Reading the interface of an antibody Fv against a DUF305 protein

An aspartate near the target's N terminus stands out at this site, because the starting antibody meets it with a salt bridge, a backbone hydrogen bond and an aromatic ring. The target is a DUF305 domain-containing protein from Massilia, possibly just one domain of it.

Target sequence: MKSTASDSSMKMHMTMQENQKKMNDMQMSGDIDRDFAMMMRAHHQAGIDMAKVEAESGKNPEMVKEAKKIIASQQKDIQKFDSWLQKHPNK

Starting Fv: VH: QVQLVQSGGEVKKPGASVKVSCKASGYSRRFVAISWVRQAPGQGLEWMGWIILNSGHAKYAQKVQGRVSMTIDTHTSTANMELRSLRSDDTAVYYCAKSGLVKSGGSFYYAIDVWGQGTTVTVSS VL: DVVMTQSPLSLPVTLGQPASISCRSSQSELSNIIAEYLSWFQQRPGQSPRRLIYKGSTRASGVPDRFSGSGSGTDFTLKISRVEAEDVGVYYCMQSLFGVYTFGGGTKVEIK

Predicted starting complex, target first:
């Protein structure tokens, strides 16, 4: 995507591209439950990374507040996925 | 050698304003923020705010909110910080510092990497 | 308001010996991401600050490998493996989470 917008908008775009590349490169295990946990963890991390851009550079206080809530809530979900994955190691 | 060059020292009376300039050179105008940090005599570093060079978007530290203005002169690549209604406890060395873009995992954010030489502002009656 | 607490405030060290400086953030929420926003700066006497470490443990370009940063959560450490005369100065940690920059109070390193 070609951006003529502010540096903040460009950072958001770069963040999206980087996380999309990470998800595209993920190696699936073939176990649906394990694959769900790994993919949803990655998806939540992508959301957190985008929210970090907003929390740093956002101009609207309501949206900045929402971004901080997203970071907190999605990190809790990531912790649940990480705990499940630790208890179910891939052989 | 030096990438951020600041304006010279100033002596001011209480109630006056001061404007400190910081000329940035040798860097792309993209993904740069200029932070202002002050240091009172014998004290530590205190952040005052930053301004994104390309857009002019600024964020100010709560302690100085309402008294500080940060601006960019795009023709000269000069950041300016104005502090109004000066008090004796505003006596300090005022630094500008460049923040560049840092990548951490999938995230991109600003982080201070280069500091100016400092500008001494003395507020006395 | 977030407070960054450094200890000790003053650290006399013998040349050639290690030095260790602590930094603690008062921010308890989202503490697991503080490390990526943690920087260390050195200020030699009469000079401007200089960046040593960013992202918690990444050395800045030109910084000797005797400097290392570590830590997680709210607790961080800067280590100098063998102190040299040129390491005299005040060291500051800084947290830049959410675009709000908070410096620690500083640790003065001096040769005894």
């Amino acid at each position: 995507m070609k951006s003529t917008a502010s540096d903040s908008s460009m950072k958001m775009h770069m963040t999206m591209q980087e996380n999309q590349k990470k998800m595209n490169d993920m190696q699936m295990s073939g176990d649906i439950d394990r694959d769900f946990a790994m993919m949803m963890r990655a998806h939540h991390q992508a959301g957190i990374d985008m929210a970090k851009v907003e929390a740093e550079s956002g101009k609207n206080p309501e949206m900045v507040k929402e971004a901080k809530k997203i970071i907190a809530s999605q990190q809790k979900d990531i912790q649940k996925f990480d705990s499940w994955l630790q208890k179910h190691p891939n052989k | 050698q030096v990438q951020l060059v600041q304006s010279g020292g100033e002596v001011k009376k209480p109630g006056a304003s001061v404007k400190v300039s910081c000329k940035a050179s040798g860097y792309s105008r993209r993904f740069v923020a200029i932070s202002w940090v002050r240091q009172a005599p014998g004290q530590g570093l205190e952040w005052m705010g930053w301004i994104i060079l390309n857009s002019g978007h600024a964020k100010y530290a709560q302690k100085v909110q309402g008294r500080v203005s940060m601006t960019i002169d795009t023709h000269t690549s000069t950041a300016n910080m104005e502090l109004r209604s000066l008090r004796s406890d505003d006596t300090a060395v005022y630094y500008c510092a460049k923040s560049g873009l840092v990548k951490s995992g999938g995230s991109f954010y600003y982080a201070i990497d280069v500091w100016g030489q400092g500008t001494t502002v003395t507020v006395s009656s | 308001d977030v407070v960054m607490t450094q200890s000790p405030l003053s650290l006399p060290v013998t040349l050639g010996q290690p030095a260790s400086i602590s930094c603690r953030s008062s921010q308890s929420e989202l503490s697991n991401i503080i490390a990526e926003y943690l920087s260390w700066f050195q200020q030699r006497p009469g000079q401007s600050p200089r960046r040593l470490i960013y992202k918690g443990s990444t050395r800045a370009s030109g910084v000797p490998d005797r400097f290392s940063g570590s830590g997680s959560g709210t607790d961080f450490t800067l280590k100098i493996s063998r102190v040299e005369a040129e390491d005299v100065g005040v060291y500051y940690c800084m947290q830049s989470l959410f675009g709000v920059y908070t410096f620690g109070g500083g640790t003065k390193v001096e040769i005894k």

All structures here, and all gains, losses and ties, are computed rather than measured. Numbering is sequential along each chain, not a standard antibody scheme. Antibody residues carry VH or VL, and unlabelled residues belong to the target.

That aspartate is Asp7, held by VH Arg30 and VH Phe31. The rest of the site is mostly helical: CDR-H3 runs from Lys11 and Glu18 across to Asp49 and Glu56, while VL covers residues between Lys52 and Gln75. Each mutant is built on and compared with the incumbent, the best design so far.

1. Swapping in VL L30R is predicted to leave the Fv a much weaker binder. VL Leu30, in CDR-L1, packs against Ile71 and Ala72, whereas the arginine mutant has no reliable placement on the target. A charged group probably suits this small hydrophobic patch poorly.

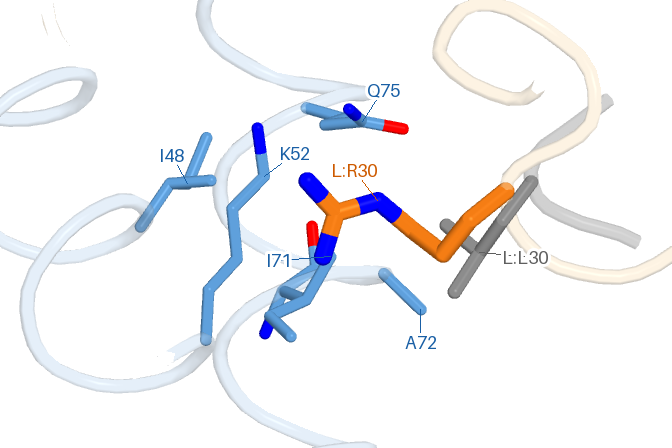
VL L30R laid onto the earlier design's pose near Ile71 and Ala72, with the old side chain gray, the new one orange and target residues blue. In every panel, a dashed line is a polar contact in that particular model; the text goes by what most predictions agree on, which may be fewer bonds.

2. With VH F108Y installed, the Fv is expected to prove a roughly equivalent binder. VH Phe108, in CDR-H3, rests on Met14 and Thr15, and tyrosine keeps that packing while also reaching Lys11. The ring seems to do the work, with little gained from the hydroxyl. The incumbent stays.

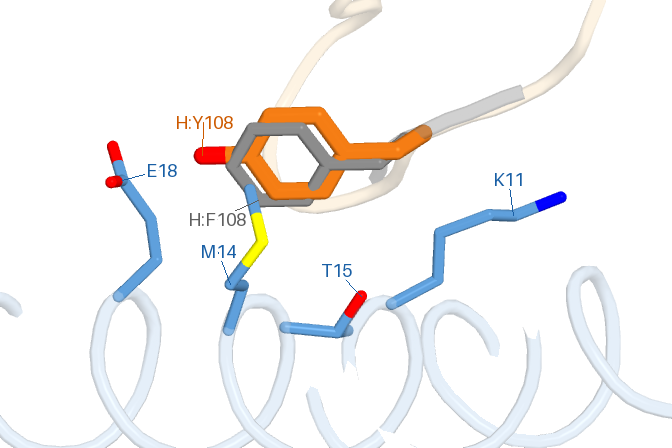
VH F108Y beside Lys11, Met14 and Thr15.

3. Introduce VH S107Y/VL G99K and what you get is a predicted decline in binding. VH Ser107 sits against Asp49, and VL Gly99, in CDR-L3, only grazes Glu56. The mutant's pose is uncertain. Both mutations add bulk, so crowding is plausible, but neither can be blamed individually.

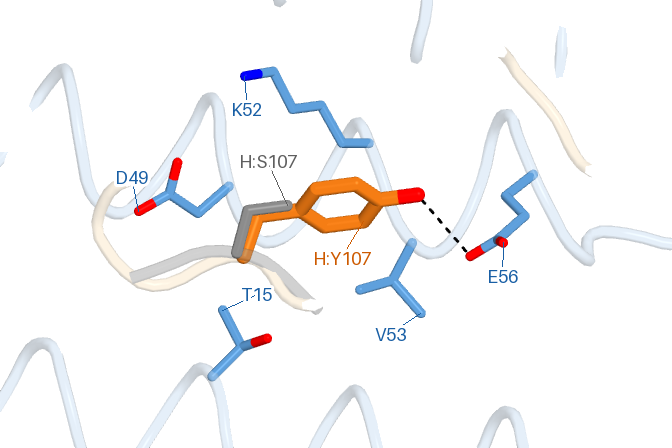
VH S107Y near Asp49, Lys52 and Val53.

4. The VH R30K/S107W pair compromises predicted affinity. VH Arg30, in CDR-H1, forms the salt bridge with Asp7. Lysine keeps the charge but lacks arginine's forked hydrogen-bonding head, while tryptophan puts a large ring where serine meets Asp49. No dependable pose emerges, and either change could be responsible.

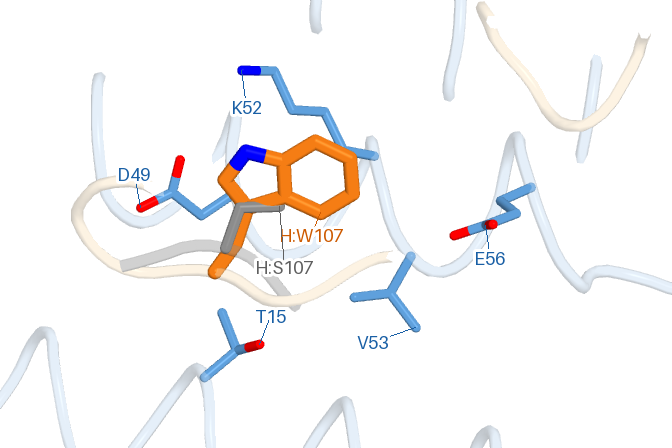
VH S107W near Asp49, Lys52 and Val53.

5. Swapping in VH F31W/G106K should, by the prediction, leave a weaker binder. VH Phe31 packs on Asp7, Met10, Lys11 and Met14, and VH Gly106 brushes a polar stretch including Asn19, Lys22 and Asp49. The mutant cannot be placed with confidence. Either larger side chain might fit badly.

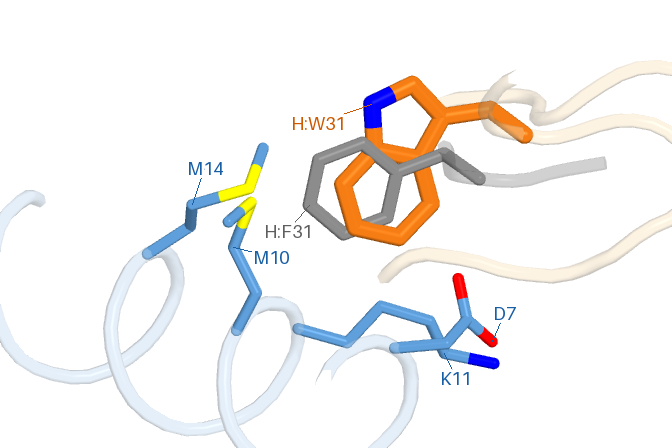
VH F31W among Asp7, Met10, Lys11 and Met14.

6. With VH Y109N installed, the model expects a superior binder. Old and new side chains alike only skim Lys11 and Glu56. Elsewhere, the VH Gly106 backbone gains a hydrogen bond to Asn19, and VL Phe98 loses its packing on Ile71. The benefit may be indirect, with a smaller residue letting CDR-H3 settle differently. This mutant becomes the incumbent.

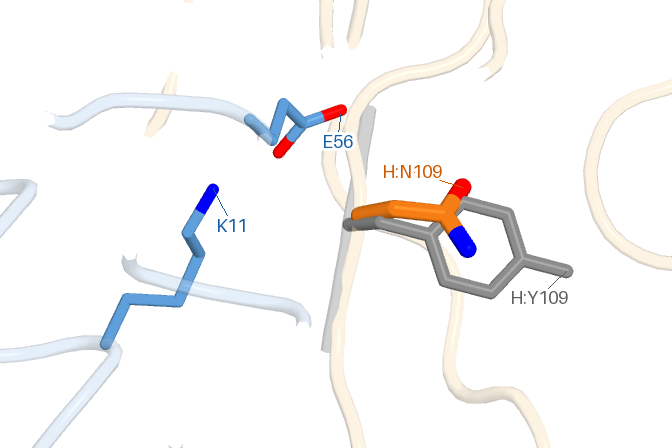
VH Y109N near Lys11 and Glu56.

7. Introduce VH I52N and you get a steep decline in computed binding. VH Ile52, in CDR-H2, has only glancing contact with Ser8 and Ser57, yet the asparagine mutant has no trustworthy pose. Such light contacts do not explain so large a loss.

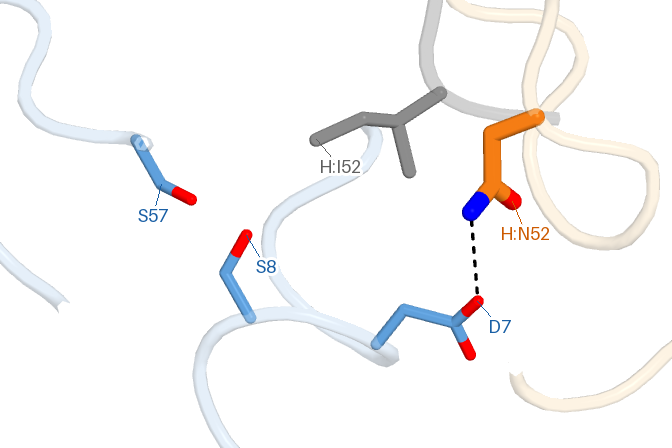
VH I52N near Asp7, Ser8 and Ser57.

8. The VH Y110F mutation compromises modelled affinity. In the incumbent, VH Tyr110 packs on Glu56 and makes a backbone hydrogen bond to it. Phenylalanine keeps the bond but packs on Lys11 instead, and VH Asn54 gains a hydrogen bond to Asp7. The hydroxyl may help seat the ring in these charged surroundings, though no listed contact establishes that.

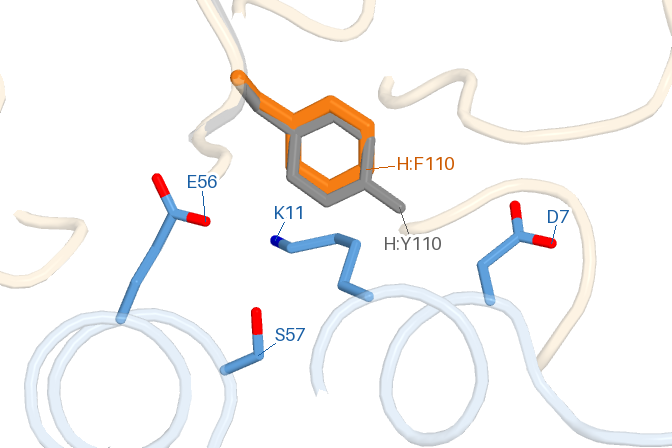
VH Y110F near Lys11, Glu56 and Ser57.

9. Swapping in VH F108M is expected to leave a far weaker binder. The incumbent's ring covers Lys11, Met14 and Thr15, and with methionine the pose becomes unreliable. Since tyrosine is tolerated here, this surface appears to need a flat, rigid ring more than hydrophobicity alone.

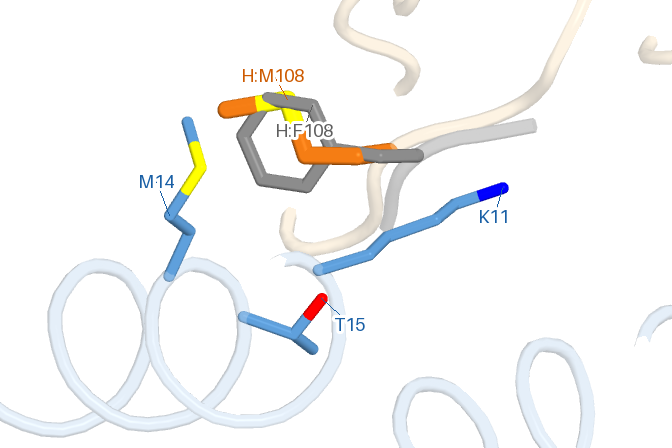
VH F108M beside Lys11, Met14 and Thr15.

10. With VH G106D/F108Y installed, the Fv is predicted to prove markedly inferior. The incumbent's VH Gly106 bonds to Asn19 through its backbone, but the mutant yields no convincing complex. F108Y alone is neutral in the starting design, so suspicion falls on the aspartate, which could restrict the loop or repel Glu18 and Asp49. It is never tested alone, however.

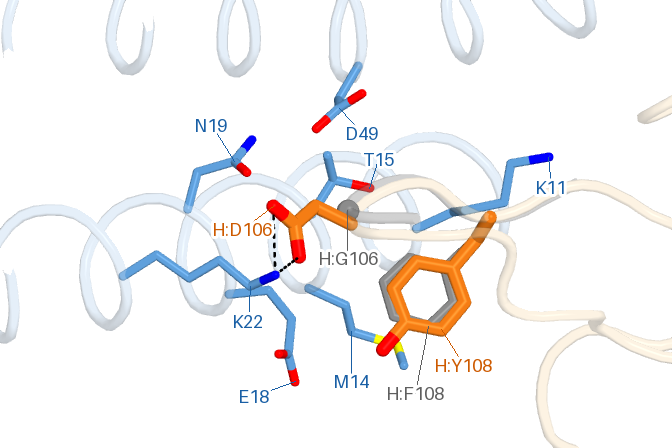
VH G106D/F108Y with Met14, Thr15, Glu18, Asn19 and Asp49.

11. Introduce VH N109H and the prediction is an improvement in binding. The asparagine grazes Lys11 and Glu56, the histidine only Glu56, and VL Phe98 recovers its packing on Ile71. A compact polar ring may suit the acidic neighbour while supporting the loop, though the direct contact is too faint to say. This is the new incumbent.

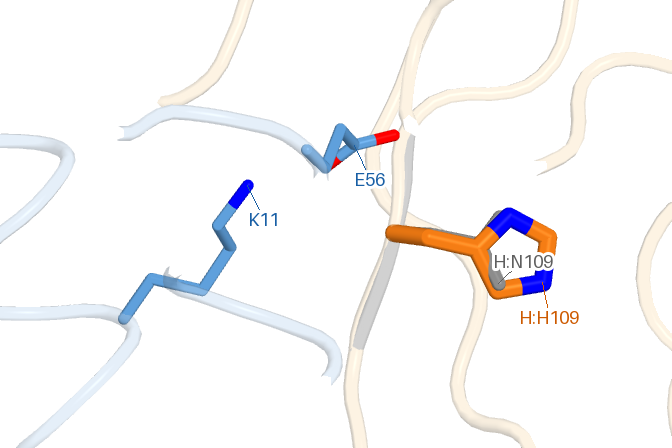
VH N109H near Lys11 and Glu56.

12. The VH F31W mutation, now on its own, compromises predicted affinity. Tryptophan keeps the packing on Asp7, Met10 and Met14 and adds Lys11, but the backbone hydrogen bond to Asp7 disappears. So do the VH Arg30 salt bridge and the VL Phe98 contact with Ile71. The larger ring seems to push the Fv off its seat, costing more than the extra packing earns.

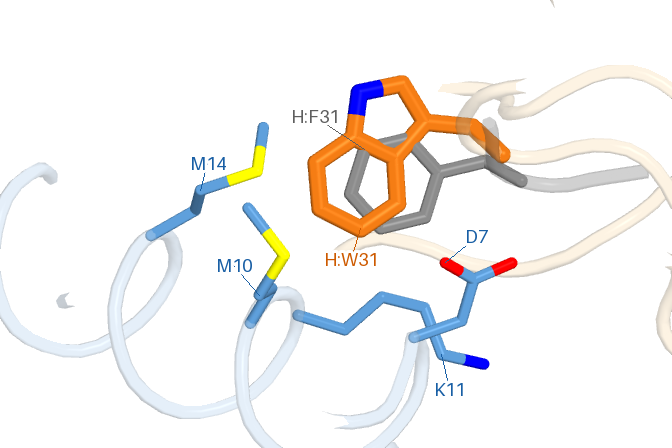
VH F31W among Asp7, Met10, Lys11 and Met14.

13. Swapping in VH R30Q/VL G99S should leave a much weaker binder, according to the model, which cannot settle on a pose. Glutamine lacks the charge for the Asp7 salt bridge, and serine adds a side chain close to Glu56. Losing the bridge is the more obvious suspect, but the two effects are not separated.

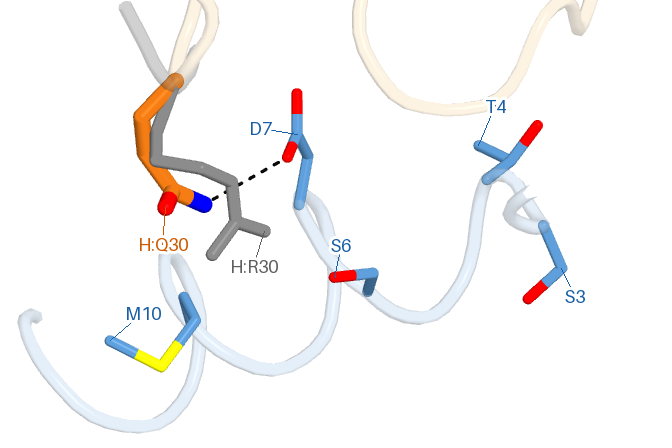
VH R30Q near Ser6, Asp7 and Met10.

14. With VH H109E installed, the Fv is computed to be a far inferior binder, with no credible pose. Histidine lies at the edge of Glu56, so glutamate would bring like charges together. Repulsion would fit the series, since tyrosine, asparagine and histidine all fare better and none is acidic.

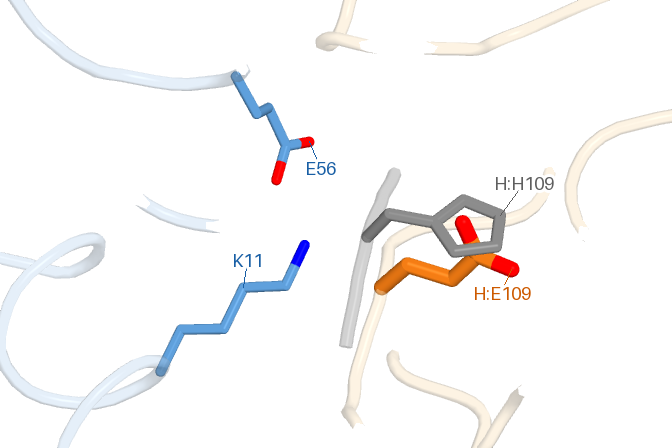
VH H109E near Lys11 and Glu56.

15. Introduce VH N54S and you get essentially no shift in predicted binding. VH Asn54, in CDR-H2, packs on Asp7 and hydrogen bonds to it, while serine keeps only the bond. A small hydrogen-bonding group appears sufficient. The incumbent is unchanged.

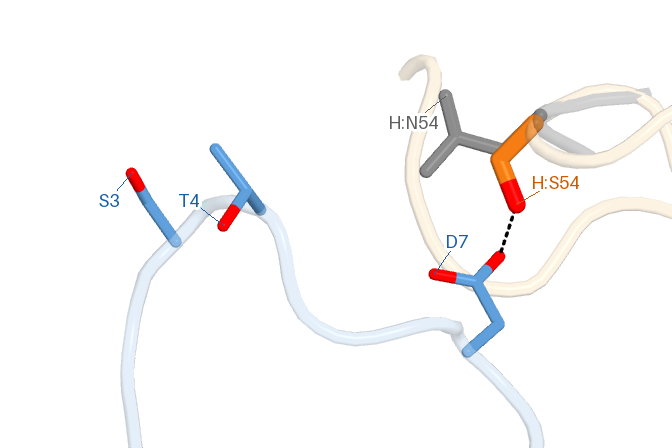
VH N54S near Ser3, Thr4 and Asp7.

16. The VL L30R mutation, retried on the current incumbent, severely compromises modelled affinity. Leucine still packs on Ile71 and Ala72, and arginine again leaves the pose unresolved. The same result in both backgrounds supports a local need for nonpolar packing.

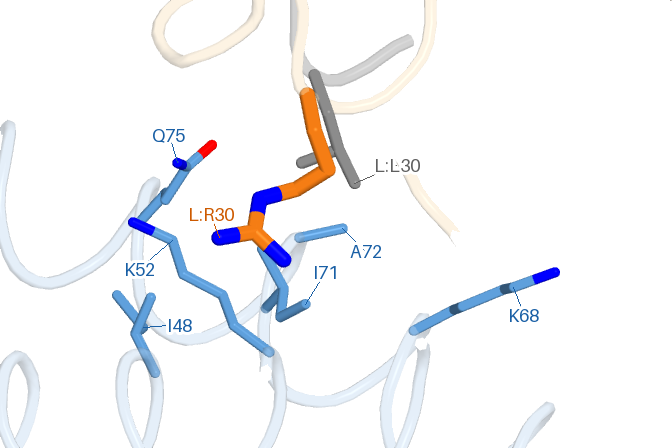
VL L30R laid onto the earlier design's pose near Lys68, Ile71 and Ala72.

17. Swapping in VH I52E/S55D is predicted to leave a stronger binder. Where isoleucine only skims Ser8, VH Glu52 hydrogen bonds to it and forms a salt bridge with Lys11. VH Ser55 has no steady contact, whereas VH Asp55 packs on Ser6 and hydrogen bonds to the Asp7 backbone, despite the nearby like charge. Packing on Lys11 also passes from VH Phe108 to VH Phe31. Glutamate's reach and charge may supply what asparagine at VH 52 cannot, but the credit belongs to the pair, and both are kept.

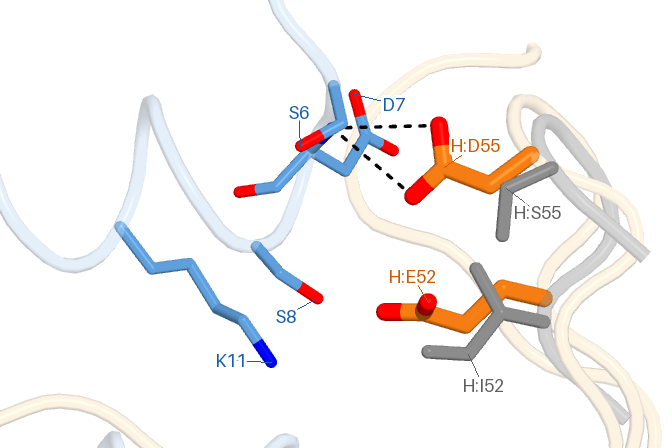
VH I52E/S55D with Ser6, Asp7, Ser8 and Lys11.

The best design overall carries VH I52E/S55D/Y109H. It is predicted to bind far better than the starting Fv, although its modelled interface is only moderately confident.

Final Fv: VH: QVQLVQSGGEVKKPGASVKVSCKASGYSRRFVAISWVRQAPGQGLEWMGWIELNDGHAKYAQKVQGRVSMTIDTHTSTANMELRSLRSDDTAVYYCAKSGLVKSGGSFHYAIDVWGQGTTVTVSS VL: DVVMTQSPLSLPVTLGQPASISCRSSQSELSNIIAEYLSWFQQRPGQSPRRLIYKGSTRASGVPDRFSGSGSGTDFTLKISRVEAEDVGVYYCMQSLFGVYTFGGGTKVEIK

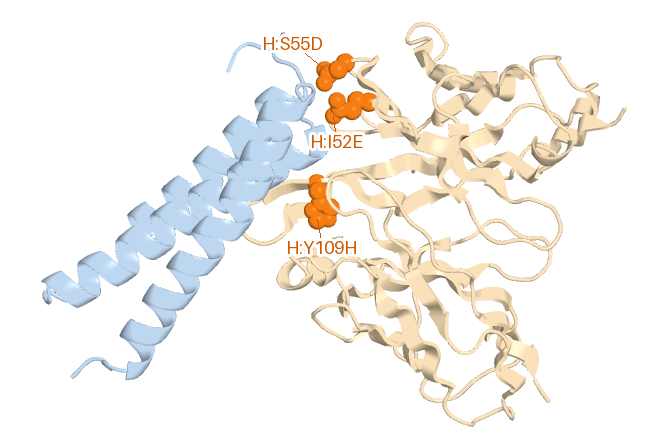
The whole final complex, with the target pale blue, the Fv pale orange and side chains that differ from the start as orange spheres.

So what does this target want? Around Asp7 and Lys11, the predictions favor a polar network: arginine at VH 30, asparagine or serine at VH 54, and the acidic pair at VH 52 and 55. On the Met14 surface they favor rings of the right size, with phenylalanine at VH 31 and phenylalanine or tyrosine at VH 108. Near Glu56, they prefer histidine at VH 109 and tyrosine at VH 110, and the Ile71 and Ala72 patch suits leucine at VL 30.

The salt bridges from VH Lys103 to Glu18 and VL Glu36 to Lys52 also carry the modelled interface, as do VL Asn32 on Gln75 and VL Phe98 on Ala55, Lys68 and Ile71, though none is mutated here. Small residues look safest at VH 106, VH 107 and VL 99, but that rests only on paired mutations. The predictions argue against arginine at VL 30, tryptophan at VH 31, asparagine at VH 52, methionine at VH 108, glutamate at VH 109 and removing the hydroxyl at VH 110.